# Substitutions in a minibinder against a PX domain-containing protein

The target is a PX domain-containing protein from Aphanomyces.

Target sequence: MQLPLVSVPCSPIVDMPHHPVKDITSITDATCCVRGTCLSKSYHGLFPSVEIGFDIRVEHPSDSWVVRCTLRDVDTLHHNLRQNISDRSFHEDISRLLCPKLPLFHRRDMLVIKGLCVDLDHYVDELVKLCHRFTTKKRTADTDTVLVEGYLRAFLTANATTPI

Starting minibinder: REYLELELEDDDDEIYLYDDPDYDRYGGVDPDDDFFAFERRRKNGRHAAYIRIDSNGRYYARDADSDDDFERLDYDDAQRYLRR

Structure prediction before any mutation:
């Protein structure tokens, strides 16, 4: 039984320093969890909109870091994997994952945001596990294995920052 | 249910919502409850708060720098609290 009885400071740093990720032989050995969100204004011309960034803590045996992404970034990853990996079993598996979507209404509600965090946390966990199973069942690295590793690595190391 | 929308005050404003792993900082919140808690912070540190939402959708809050107990807030009070 695991009990989170340890007191830990949790005040994240607003301007987190860049973290060069090194020496990752296989990104699919990582585990991920969503740490939280940052709401900010984003502009397209003169019209402001609220952007929701999600912070994902990545734990790998050799290093740990944080990546900030949007649901648009997640959607891009999902579609790239679905479209560009030729293995039929992988295509069926990825297509069954529930990729989280930003709702049309109430996007700034605290419970809506928490629900998105939970959905994204589940999605990323399942995605990494799927990629791990796919890449480890191969006897040799083929084109699909290289692409899966490459897409996942690009997503999980983009603009990595020091973990808190 | 009633929606509690977060508002950005200025064009440069940011709001950070983070899970709080320090259970003790919420005054001994029962870990068997079906709810979650956030530490809400603004970019400038103004109005830092610990916010709790229970499984029935009730809101509780306190200032991060205070020793006060969590205060149960109805919807109107929660709106005013989160916009301070």

All structures and binding changes described here are computed predictions, not lab measurements.

## E5Q

What happens when binder loop residue E5 loses its charge? E5Q is predicted to destabilize the complex. The glutamate hydrogen-bonds to target H106 and the backbone of target R108 and D109, whereas glutamine only grazes the latter two. Since the shapes are similar, those bonds probably depend on the carboxylate.

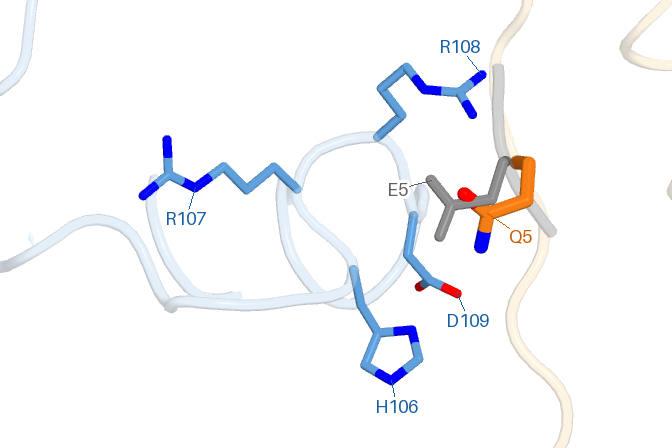
E5Q, with the old side chain in gray, the new one in orange and target H106, R107, R108 and D109 in blue. Only one of the repeated predictions is pictured each time, with dashes for its possible hydrogen bonds; a bond that most other predictions lack is treated as absent in the text.

## Y16D

How does aspartate fare in the binder's first strand? Y16D is predicted to be severely damaging. The tyrosine rests against target V14 and C38, a surface that a short, charged side chain probably covers poorly. The candidate has no reliably predicted placement, so its own contacts are unknown.

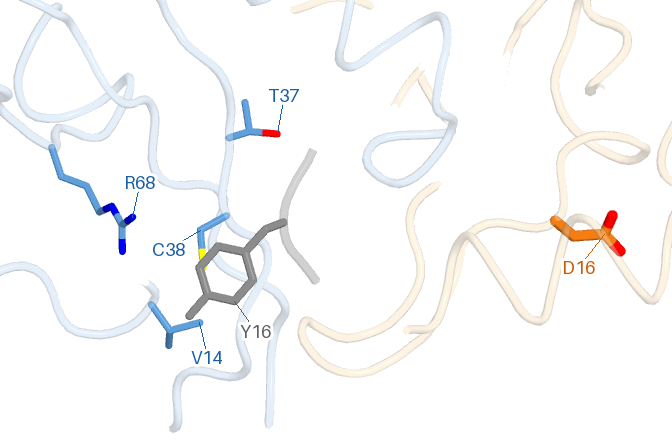
Y16D overlaid on the parent's pose, with target V14, T37, C38 and R68.

## D19Y

What about the opposite exchange farther along that strand? D19Y is predicted to destabilize the complex greatly. The aspartate forms a salt bridge with target K114, and its backbone pairs with that of target R35. With tyrosine the docking becomes uncertain, perhaps because the ring is too bulky here.

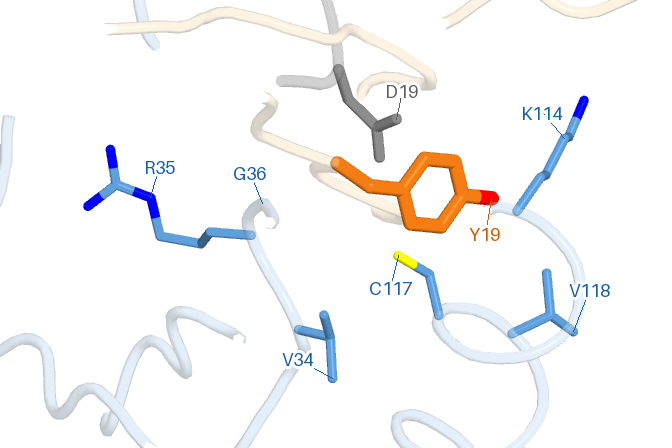
D19Y near target R35, G36, K114 and C117.

## L6D

Does a charge suit binder loop position 6? L6D is predicted to do heavy damage. The leucine nestles against target L39 and M110 while its backbone hydrogen-bonds to target R108. No convincing arrangement emerges with aspartate, which is likely costly to bury among hydrophobic neighbors.

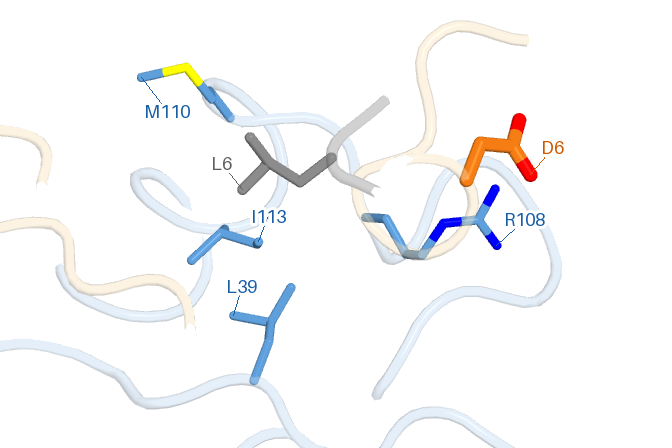
L6D superimposed on the parent's pose, with target L39, R108, M110 and I113.

## E5R and F38H

What comes of pairing a charge reversal in the loop with histidine in the second strand? E5R with F38H is predicted to be strongly destabilizing. In the parent sequence, E5 hydrogen-bonds to the target loop around H106, and binder F38 touches target M110 and K114. The candidate cannot be placed with confidence, and either substitution could be responsible.

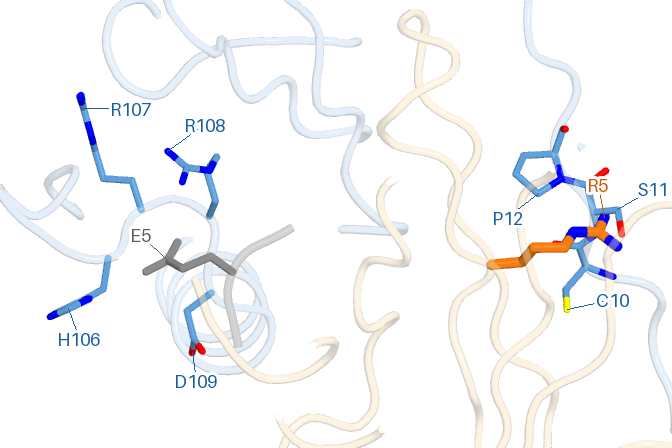
E5R laid onto the parent's pose, near target H106, R107, R108 and D109.

## Y3E and L17Q

How does the binder respond to greater polarity at loop position 3 and strand position 17? Y3E and L17Q together are predicted to be very damaging. Binder Y3 leans on target H106 and D109, while binder L17 pairs with the backbone of target T37 and touches I113. Glutamate may repel target D109, and glutamine may weaken a hydrophobic contact, but the new pose is too uncertain to tell.

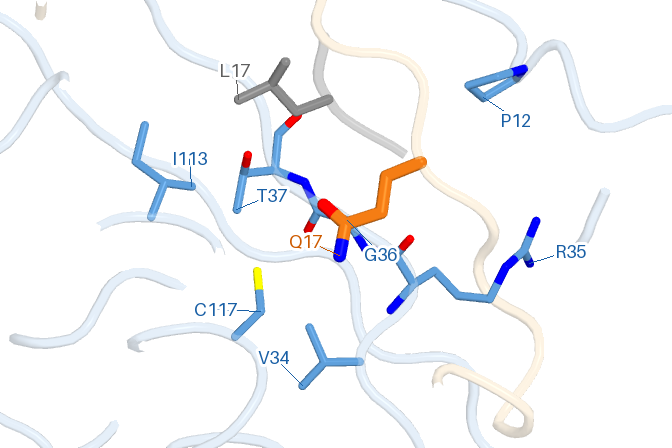
L17Q overlaid on the parent's pose, near target G36, T37, I113 and C117.

## L4K and Y18D

What if loop position 4 and strand position 18 both become charged? L4K with Y18D is predicted to destabilize the complex sharply, leaving no dependable pose. Binder L4 bonds through its backbone to target D109 and M110, and binder Y18 only skims target P12, R35 and G36. These contacts do not readily explain so large a loss.

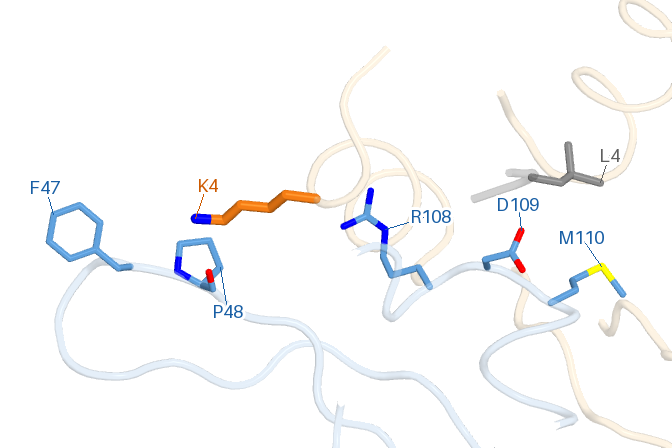
L4K laid onto the parent's pose, near target R108, D109 and M110.

## L8P and R58N

What is the effect of proline in the loop plus asparagine in the fourth strand? L8P with R58N is predicted to stabilize the complex greatly, and both enter the parent sequence.

Proline keeps leucine's contacts with target L39, S40 and V50. Target K41 now hydrogen-bonds to the backbone of binder P8 and E9, while binder D11 loses its bonds to target K41 and Y43. Binder Y16 also reaches target P12, and binder D34 meets target L111. Proline may stiffen the loop usefully, and position 58 has no lasting target contact before or after, but neither substitution is tested alone.

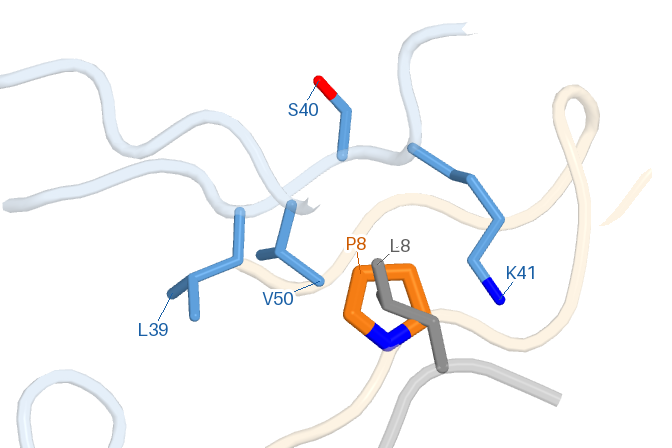
L8P beside target L39, S40, K41 and V50.

## Y3F and D13L

How do two more hydrophobic loop residues fare? Y3F with D13L is predicted to be highly damaging. Phenylalanine retains tyrosine's contacts with target H106 and D109, and binder position 13 only brushes target S40 and K41 in either form. The binder shifts, however, and its Y16 and Y18 come away from target P12. The local contacts do not reveal which substitution drives this.

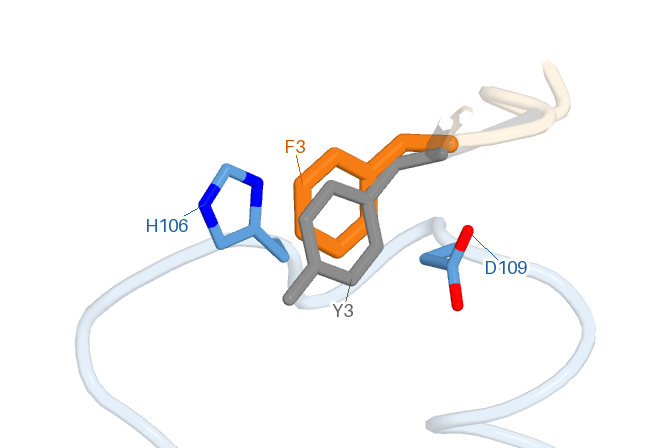
Y3F next to target H106 and D109.

## P8L and Y16F

What happens when leucine returns to binder position 8 and strand residue Y16 loses its hydroxyl? P8L with Y16F is predicted to be tolerated, with no clear change, so the parent sequence stays.

Leucine lies against target K41 in place of proline's backbone bond, and binder D11 regains its hydrogen bond to target Y43. Phenylalanine holds on to target C38 but loses S11 and P12. Proline thus seems dispensable in this setting, a reason not to give it sole credit for the earlier gain.

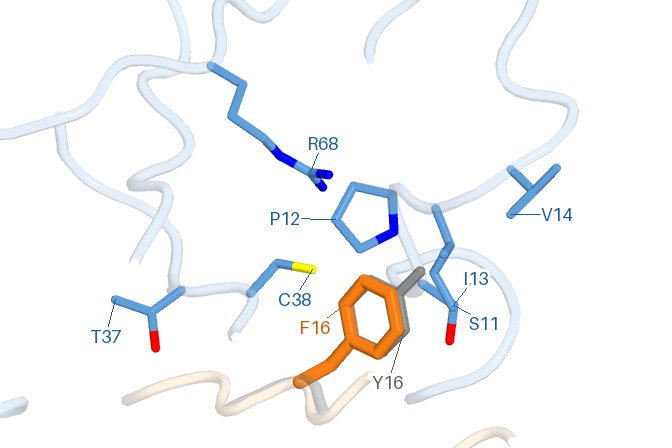
Y16F near target S11, P12, V14 and C38.

## L6A

Is a smaller nonpolar side chain a match for binder loop position 6? L6A is predicted to destabilize the complex severely. Alanine probably cannot span target L39 and M110 as leucine does, and the binder finds no trustworthy placement. Taken with L6D, this suggests that the site needs hydrophobic bulk.

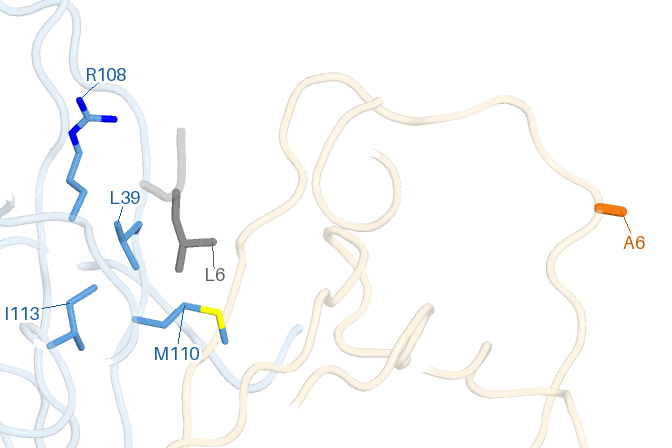
L6A superimposed on the parent's pose, with target L39, R108, M110 and I113.

## D19P

What does proline do at the end of the first strand? D19P is predicted to be advantageous and joins the parent sequence.

The aspartate's salt bridge to target K114 gives way to proline packing against K114 and C117, and neighboring binder D20 takes over the bridge. Binder A37 also meets target P12, and binder R41 hydrogen-bonds to the backbone of target I13. Charge at position 19 therefore appears optional, and a compact ring may fit where tyrosine's does not.

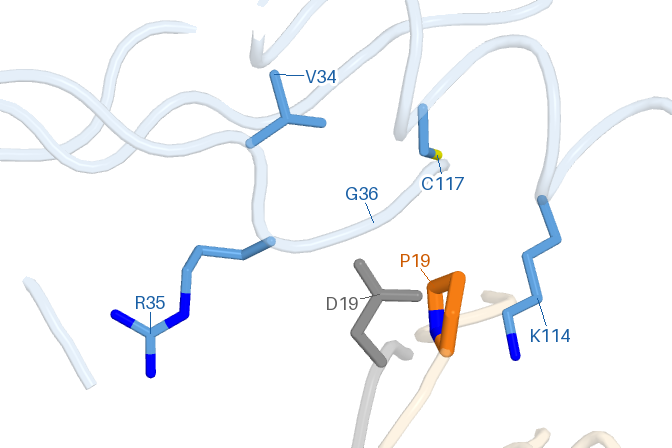
D19P near target R35, G36, K114 and C117.

## D11L

How does leucine compare with aspartate at binder loop position 11? D11L is predicted to damage the complex badly. The aspartate lies against target Y43, but leucine settles on target L39, S40, K41 and V50, and the pose moves. Binder P8 loses target L39, and binder E7 loses its salt bridge to target K41. The leucine may be competing for a patch that P8 already covers.

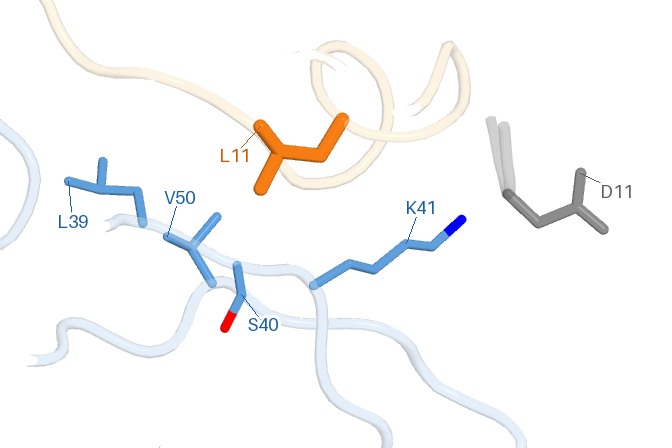
D11L with the old binder laid onto the new pose, beside target L39, S40, K41 and V50.

## L4F

Does an aromatic ring at binder loop position 4 make a difference? L4F is predicted to be roughly neutral and is not carried forward. It keeps the backbone bond to target D109 and adds packing and a backbone bond with target M110. Binder L6 meanwhile loses touch with target L39, which may cancel the benefit.

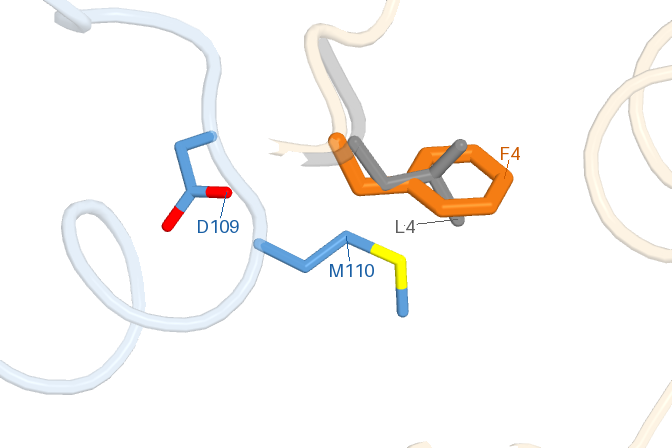
L4F beside target D109 and M110.

## P8W and F35D

What follows from tryptophan in the loop and aspartate in the second strand? P8W with F35D is predicted to be strongly destabilizing. Tryptophan covers much the same patch as proline but lacks the backbone bond to target K41, and binder position 35 loses its faint contact with target K114. The binder shifts, separating its E7, A37 and R41 from target K41, P12 and I13, respectively. Tryptophan's bulk is a plausible cause, though F35D may contribute.

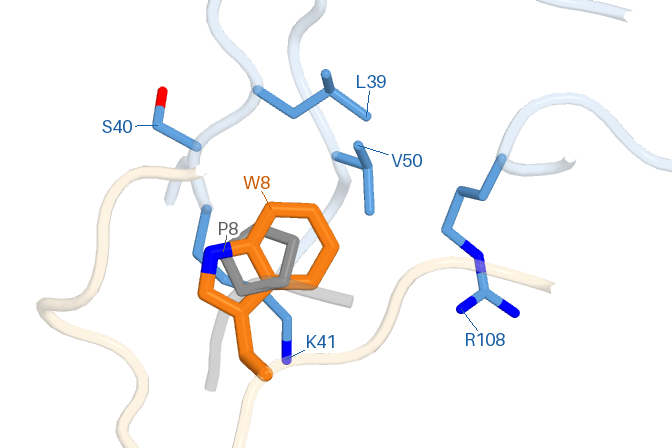
P8W among target L39, S40, K41, V50 and R108.

## The resulting design

The best design carries L8P, R58N and D19P. It has a confidently modelled interface and is predicted to form a much more stable complex than the starting minibinder.

Final sequence: REYLELEPEDDDDEIYLYPDPDYDRYGGVDPDDDFFAFERRRKNGRHAAYIRIDSNGNYYARDADSDDDFERLDYDDAQRYLRR

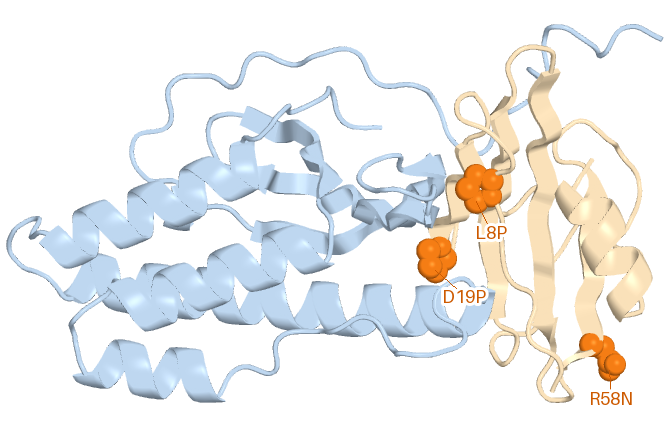
The whole final complex, with the target in pale blue, the binder in pale orange and side chains that differ from the start as orange spheres.

## What this target wants from a binder

The predictions favor a binder strand whose I15 and L17 pair with the backbone of target L39 and T37. Along it, they favor an aromatic residue at position 16 against target C38, and compact proline at 19 against target K114 and C117, with a nearby acid for K114.

In the binder's loop, the preferred residues are glutamate at 5, bonding to target H106 and the nearby backbone, and a leucine-sized hydrophobe at 6 against target L39 and M110. Proline or leucine can serve at 8, and leucine or phenylalanine at 4. Binder F36, I51 and I53 add nonpolar cover around target M110 and L111, though none is varied here.

The predictions argue against aspartate at binder positions 6 or 16, alanine at 6, glutamine at 5 and tyrosine at 19. They also disfavor leucine at 11, whose new contacts come at the expense of those its neighbors already make.